# Fitting a nanobody to a HIT domain-containing protein

This site on a HIT domain-containing protein from Methanomicrobiales posed a mixed chemical problem. Built largely from loops, it set acidic side chains beside prolines and aromatic rings, so a binder had to cover nonpolar surface without stranding polar groups. All structures and changes in binding below were computed, not measured.

Target sequence: MKKPCIFCSPKPDVVVFSNTHAYSRFDDYPVTPGHMLIIPFRHIRSYFEISENEQSALWDLVRLGKQHLDNTYHPEGFNIAINDGMVAGQTVMHLHIHLIPRYPGDLKDPKAWVHQVLNVSETMLEIKDKPPGEKM

Starting nanobody: QVQLQESGGGLVQPGGSLRLSCAASGSISSFIEMGWYRQAPGKQRELVAAILRNGNTFYADSVKGRFTISRDNAKNTVYLQMNSLKPEDTAVYYCTAREAGRGSAYWGQGTQVTVSS

Folding the sequences together gives this model.
């Protein structure tokens, strides 16, 4: 028996914005104040399986979410991320785009987010050891 | 159904200190974000400080180093310690909280802080 997907049938109280193919909500475990998720209504795991209409609908809500966050939280930057696949850190198998507002000094090292996601130092070492033409 | 009640506002001279309190009518342990906003006459409401459920804190640049947000889960209360107050800190201060699984936030009624000589 499969567990119900938490993103498939959002209660009205959760939804901040919606359009034909997608909705937005706040993350229950925010990285920063105002951390939002943008989520297609259809249960699809991967960004690479969405339709063109779904792609347009998702990014329309990212823009609307950014505008909303600018007016309410006044962040100075954003991280926009998709964890596509379990090995990339996806924990709910329903596509969601993270829209994460950033504030001055909220990271000790502004590159820490990129280093953690890309594992830059180990990836750089692996690239040097691999034949030309292979992915990192 | 959670109600937020601010207290501790008042009149203070420049350089002075105030401590604002926000008492919640229920447990705050499930809140994903609690914070303070302020609104001066004729200006838009702005975030002053926030504390997340993991304990991380965030501050507007204009208050960094002068204000400290904290919470006491046992007392269901969030605090804003305001030091080195300036006339530009004059505003109504609102406590806010967001509960997991909700798109809207709870708001208090506000408390006036006035900094003048």

Numbering is sequential along each chain, not by an antibody scheme. Each variant was built on and compared with the incumbent, the best design so far, and only improvements were carried forward.

## R102L

Binder Arg102, in CDR3, grazed target Asp13 and Phe26. The model said R102L weakened the interface. Leucine only brushed Asp13, and binder Tyr37 lost its hydrogen bond to the backbone of target Thr72. The sparse local contacts did not explain the decline.

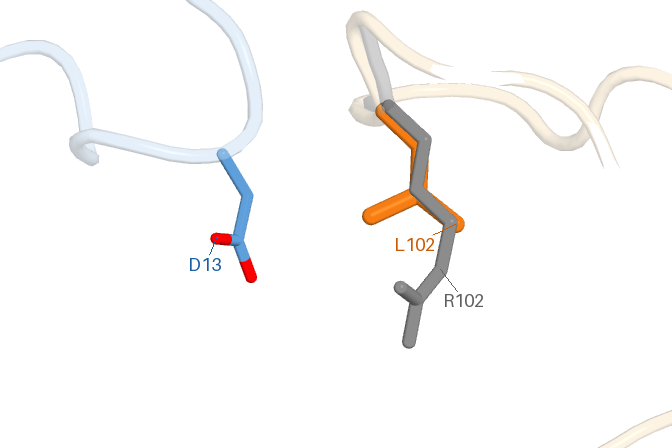
R102L beside target Asp13, with the old side chain gray, the new one orange and target residues blue. In every panel, a dashed line is a polar contact in that particular model; the text goes by what most predictions agree on, which may be fewer bonds.

## I32V/F58S/R102E/G103D

Binder Ile32 lay against target Asp28 and Pro30, and binder Phe58 covered target Thr32, Pro33, Tyr103 and Asp106. In CDR3, Arg102 skimmed target Asp13 while Gly103 hydrogen-bonded to it, backbone to backbone. The variant was a far weaker predicted hit than the incumbent. No reliable pose emerged; two new carboxylates near Asp13 may have been repelled, though no substitution was isolated.

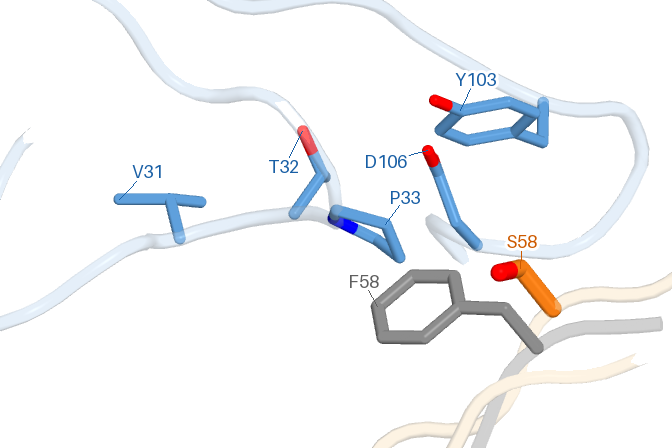
F58S with target Val31, Thr32, Pro33, Tyr103 and Asp106.

## G103N

Binder Gly103 offered only its backbone bond to target Asp13. G103N yielded a binder predicted to match the incumbent and was not kept. Asparagine preserved that bond, added others to the backbone of target Asp13 and Val15, and reached Val16. Desolvating the amide perhaps cancelled these gains.

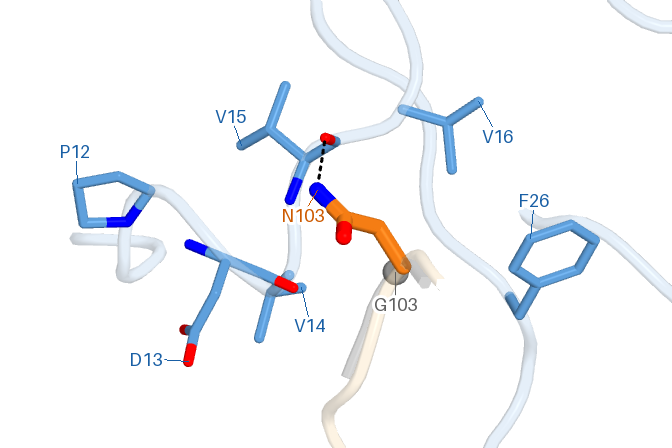
G103N with target Pro12 through Val16 and Phe26.

## L52V/R53Y/R98K/G103R

In CDR2, Leu52 and Arg53 met the target loop from Asp28 to Pro33. In CDR3, Arg98 engaged target Phe26 and Tyr73, and Gly103 held target Asp13. Here the substitutions sharply lowered predicted binding. The nanobody could not be placed with confidence, leaving the cause unresolved.

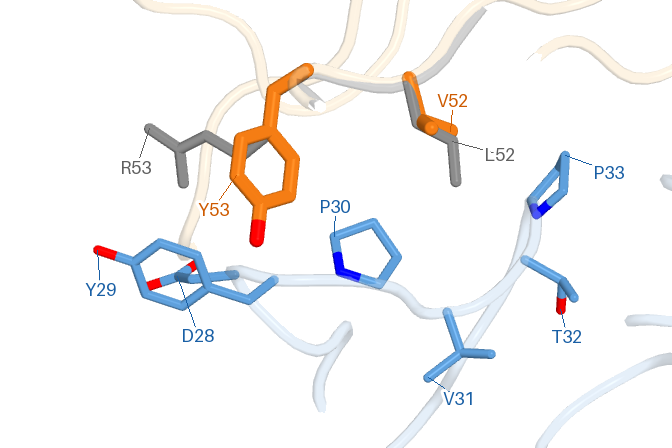
L52V/R53Y laid onto the earlier pose, with target Asp28 through Pro33.

## A50V/R53M/F58N/R98I

Binder Ala50 and Phe58 touched target Pro33, while binder Arg53 and Arg98 rested on target Tyr29 and Phe26, respectively. Modelling indicated a greatly weakened interface. No dependable pose remained, possibly because several contacts with target rings were disturbed at once.

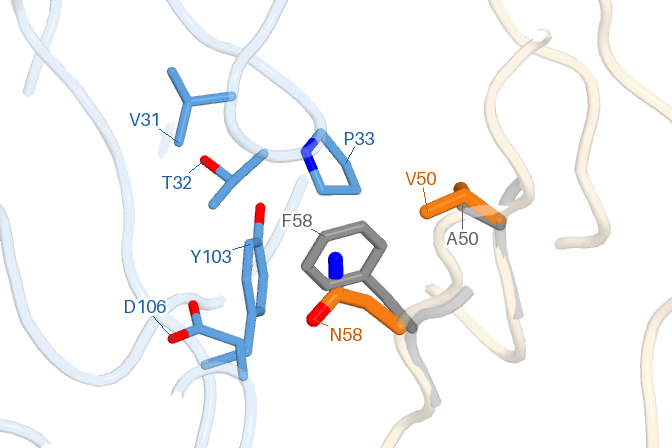
A50V/F58N laid onto the earlier pose, with target Val31 through Pro33, Tyr103 and Asp106.

## R98F

Binder Arg98 lay against target Phe26 and hydrogen-bonded to Tyr73. With R98F alone, the binder was a far weaker predicted hit. It had no convincing pose, suggesting that a rigid ring could not replace arginine's flexible reach and charged, hydrogen-bonding tip.

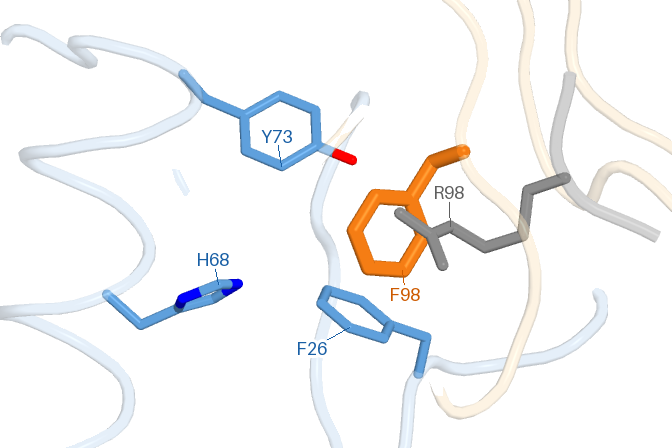
R98F with target Phe26, His68 and Tyr73.

## I32A

Binder Ile32, in CDR1, contacted target Asp28 and Pro30. I32A yielded a tighter predicted binder, which became the incumbent. Alanine kept both contacts. Binder Glu33 gained a hydrogen bond to the backbone of target Gly34, binder Leu47 reached target Tyr103, and binder Arg98 traded its bond with target Tyr73 for the Asp27 backbone. Less bulk probably let neighbouring residues settle against the loop.

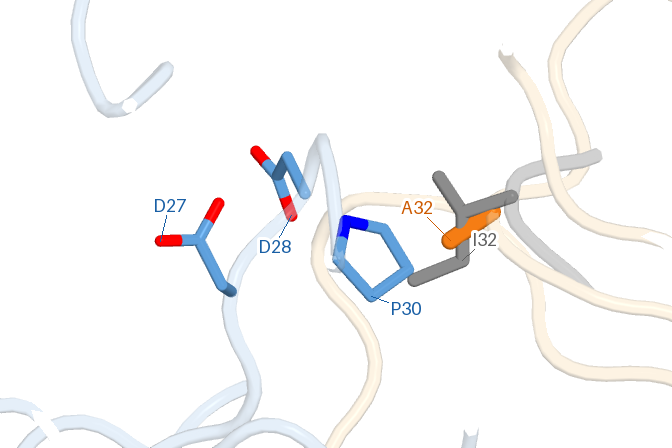
I32A with target Asp27, Asp28 and Pro30.

## R53K/F58L/R102T/G103A

Binder Arg53 bonded to the backbone of target Asp28 and touched Tyr29, while binder Phe58 covered target Thr32, Pro33 and Asp106. In CDR3, Arg102 was peripheral and Gly103 held target Asp13. Here the substitutions raised predicted binding, and all four were carried forward.

Binder Ala103 kept the backbone bond and added packing against target Val16. Of the other new residues, Lys53 retained only target Tyr29, Leu58 only target Asp106, and Thr102 stayed peripheral. The added methyl was a plausible contributor, but was not tested alone.

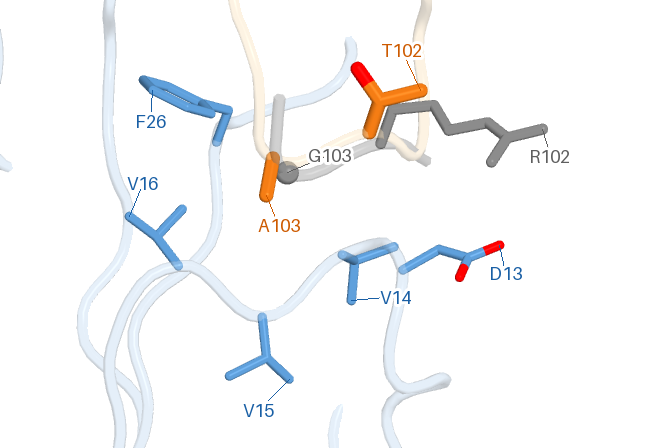
R102T/G103A with target Asp13 through Val16 and Phe26.

## N56S/L58A

Binder Asn56 had no lasting contact, and Leu58 touched target Asp106. The model said this pair weakened the interface. The pose shifted, bringing binder Ala58 onto target Pro33 and Tyr103, while binder Ser56 merely brushed the loop. Despite gains elsewhere, CDR1 lost contacts with target Asp28, Pro33 and Gly34, which may have tipped the balance.

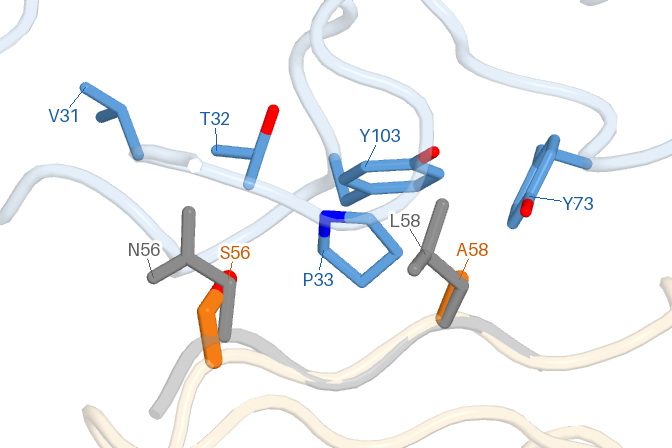
N56S/L58A with target Val31 through Pro33, Tyr73 and Tyr103, the old binder laid onto the new pose.

## L52V/L58A

Binder Leu52 spanned target Pro30 through Pro33, and binder Leu58 touched target Asp106. The variant was a stronger predicted hit and became the incumbent.

Again the pose shifted and binder Ala58 met target Pro33 and Tyr103. Binder Val52 retained target Pro30, Thr32 and Pro33, and binder Asn54 and Asn56 both hydrogen-bonded to the backbone of target Val31. Smaller side chains may have let CDR2 sit closer. Since L58A also appeared in the preceding loss, its value seemed to depend on its neighbours.

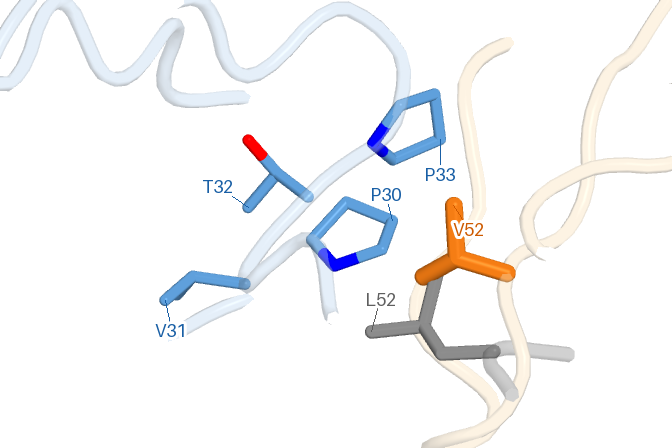
L52V with target Pro30 through Pro33.

## S29F/V52L/K53R/N56A

Binder Ser29 had no steady partner, Val52 covered the target's Pro30 loop, Lys53 grazed target Tyr29, and Asn56 bonded to target Val31. These substitutions yielded a much looser predicted binder. The pose shifted, binder Phe29 found no partner, and both asparagine bonds to target Val31 vanished, a likely part of the cost.

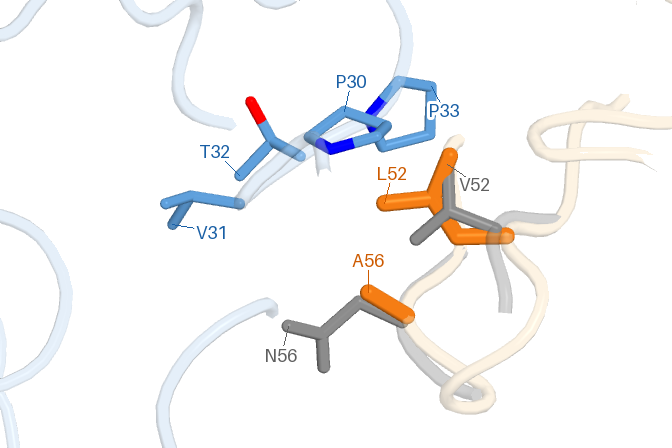
V52L/N56A with target Pro30 through Pro33, the old binder laid onto the new pose.

## T57I/R98T

Binder Thr57 lightly touched target Pro33 and Tyr103, while binder Arg98 rested on target Phe26. Here predicted binding fell steeply. No trustworthy pose was found; given R98F, losing arginine was the likelier cause.

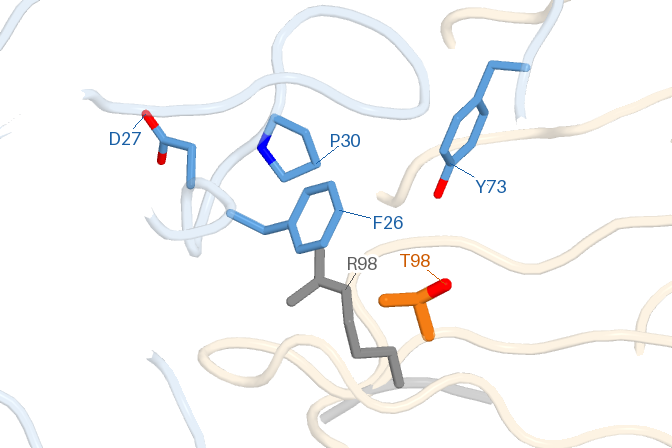
R98T with target Phe26, Asp27, Pro30 and Tyr73.

## Y59W/A103W

Binder Tyr59 skimmed target Tyr73, and binder Ala103 sat against target Asp13, Val14 and Val16. The modelled interface was far weaker with the tryptophans. In a different pose, binder Trp59 met target Ser18 and Asn19, and binder Trp103 met target Arg63 and Lys66. The earlier arrangement probably could not accommodate the added bulk.

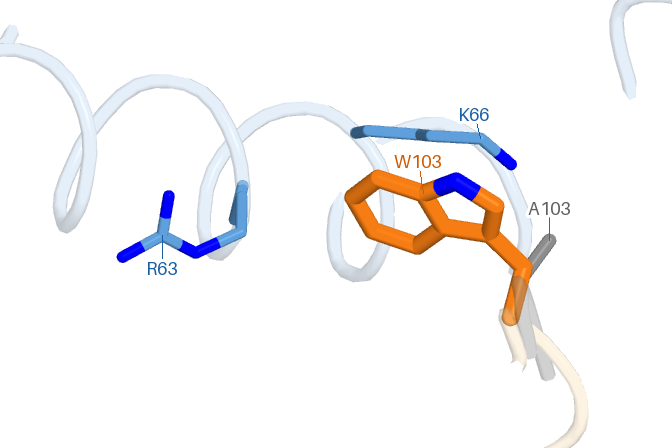
A103W with target Arg63 and Lys66, the old binder laid onto the new pose.

## A32V/K53R

Binder Ala32 touched target Pro30, and binder Lys53 grazed target Tyr29. The variant was a comparable predicted hit, so the incumbent stayed. Valine added packing against target Asp28, while arginine made only glancing contacts. Both positions apparently tolerated modest growth.

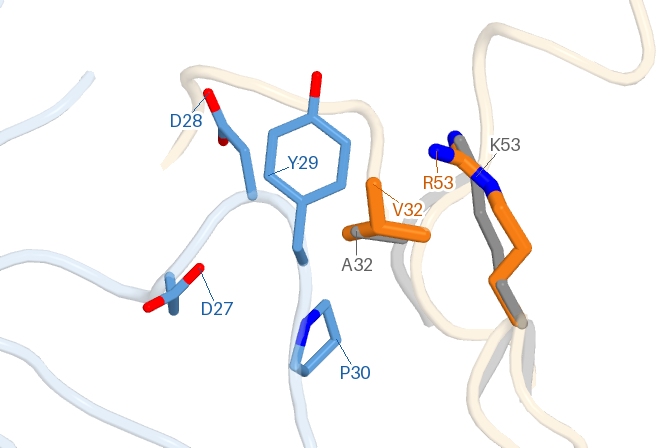
A32V/K53R with target Asp27 through Pro30.

## E33T/R98Y/G101L/T102K

Binder Glu33 hydrogen-bonded to target Gly34 and Tyr73. In CDR3, Arg98 met target Phe26, the Gly101 backbone bonded to target Asp28, and Thr102 was peripheral. Together, the substitutions yielded a far looser predicted binder. The pose was uncertain; losing arginine might have sufficed, but other polar contacts were also at risk.

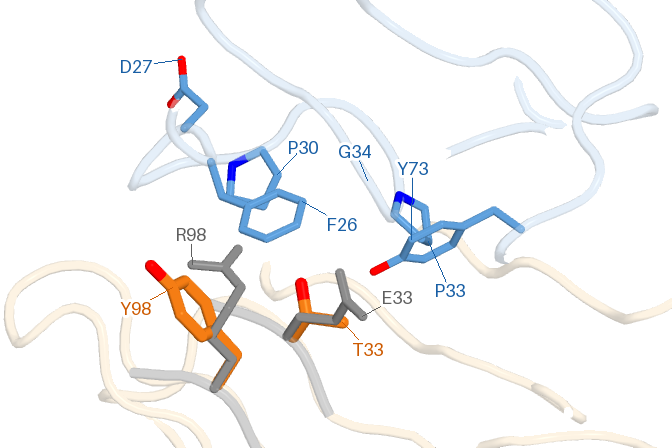
E33T/R98Y laid onto the earlier pose, with target Phe26, Asp27, Pro30, Pro33, Gly34 and Tyr73.

## A32I/R98Y/A100G/A103S

Binder Ala32, Arg98, Ala100 and Ala103 lay against target Pro30, Phe26, Asp28 and Val16, respectively. Here the substitutions greatly lowered predicted binding. No pose was credible, again consistent with a need for arginine, although the other changes could have contributed.

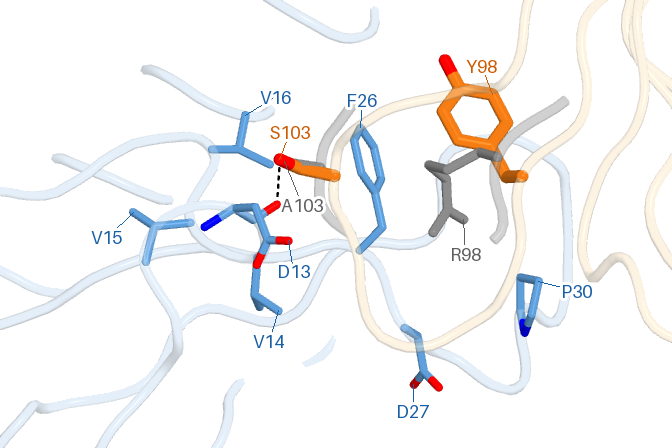
R98Y/A103S with target Asp13 through Val16, Phe26, Asp27 and Pro30.

## A50L

Binder Ala50 rested on target Pro33. The model said A50L weakened the interface. Leucine kept that contact and reached target Tyr73, but binder Asn56 lost its packing against target Thr32. The larger side chain may have propped CDR2 away from the loop.

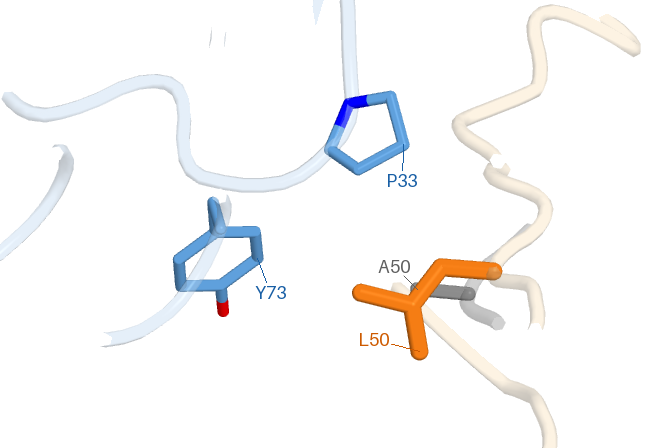
A50L with target Pro33 and Tyr73.

## K53R/N56S

Binder Lys53 grazed target Tyr29, while binder Asn56 bonded to target Val31 and touched Thr32. The variant was a predicted hit comparable to the incumbent and was not kept. Serine lost the Val31 bond, but arginine bonded to the backbone of target Asp28 and lay against Tyr29, perhaps compensating.

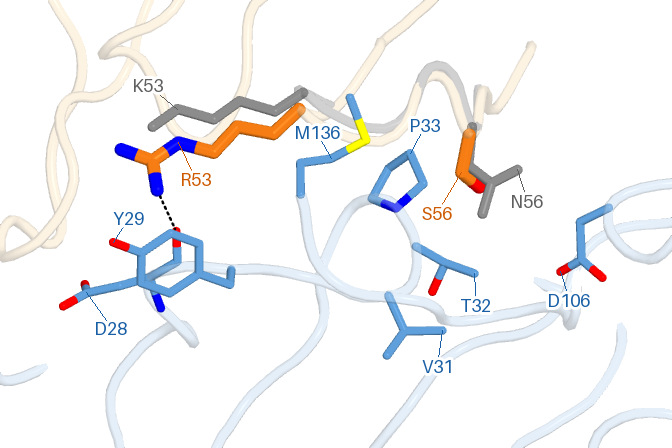
K53R/N56S with target Asp28, Tyr29 and Val31 through Pro33.

## I32A/L52V/R53K/F58A/R102T/G103A

The best design carried these six substitutions. It had a confidently modelled interface and was predicted to bind far better than the starting nanobody.

Final sequence: QVQLQESGGGLVQPGGSLRLSCAASGSISSFAEMGWYRQAPGKQRELVAAIVKNGNTAYADSVKGRFTISRDNAKNTVYLQMNSLKPEDTAVYYCTAREAGTASAYWGQGTQVTVSS

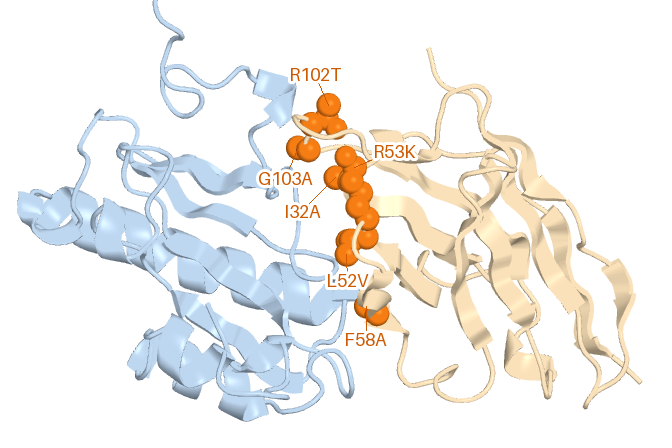
The final complex, with the target pale blue, the binder pale orange and side chains that differ from the start as orange spheres.

## What the predictions favored

The clearest preference was for binder Arg98 against target Phe26. Every variant replacing it fared far worse, although only phenylalanine was tested alone. Elsewhere in CDR3, Ala100 and Gly101 met target Asp28, and Ala103 combined a backbone bond to target Asp13 with packing against Val14 and Val16.

Around target Pro30 and Pro33, the predictions favored small nonpolar side chains: alanine at binder positions 32, 50 and 58, and valine at 52, the last two gained together. Polar contacts surrounded them, from binder Glu33 to target Gly34 and Tyr73, from binder Asn54 and Asn56 to the target's Val31 backbone, and through a salt bridge between binder Lys64 and target Glu76. Binder position 53 accepted lysine or arginine.

The predictions argued against replacing Arg98 or putting leucine at binder positions 50 or 102. Less directly, they disfavored acidic residues near target Asp13 and very large ones at binder position 103. Close fit to the target's loops appeared to matter more than extra side-chain contact.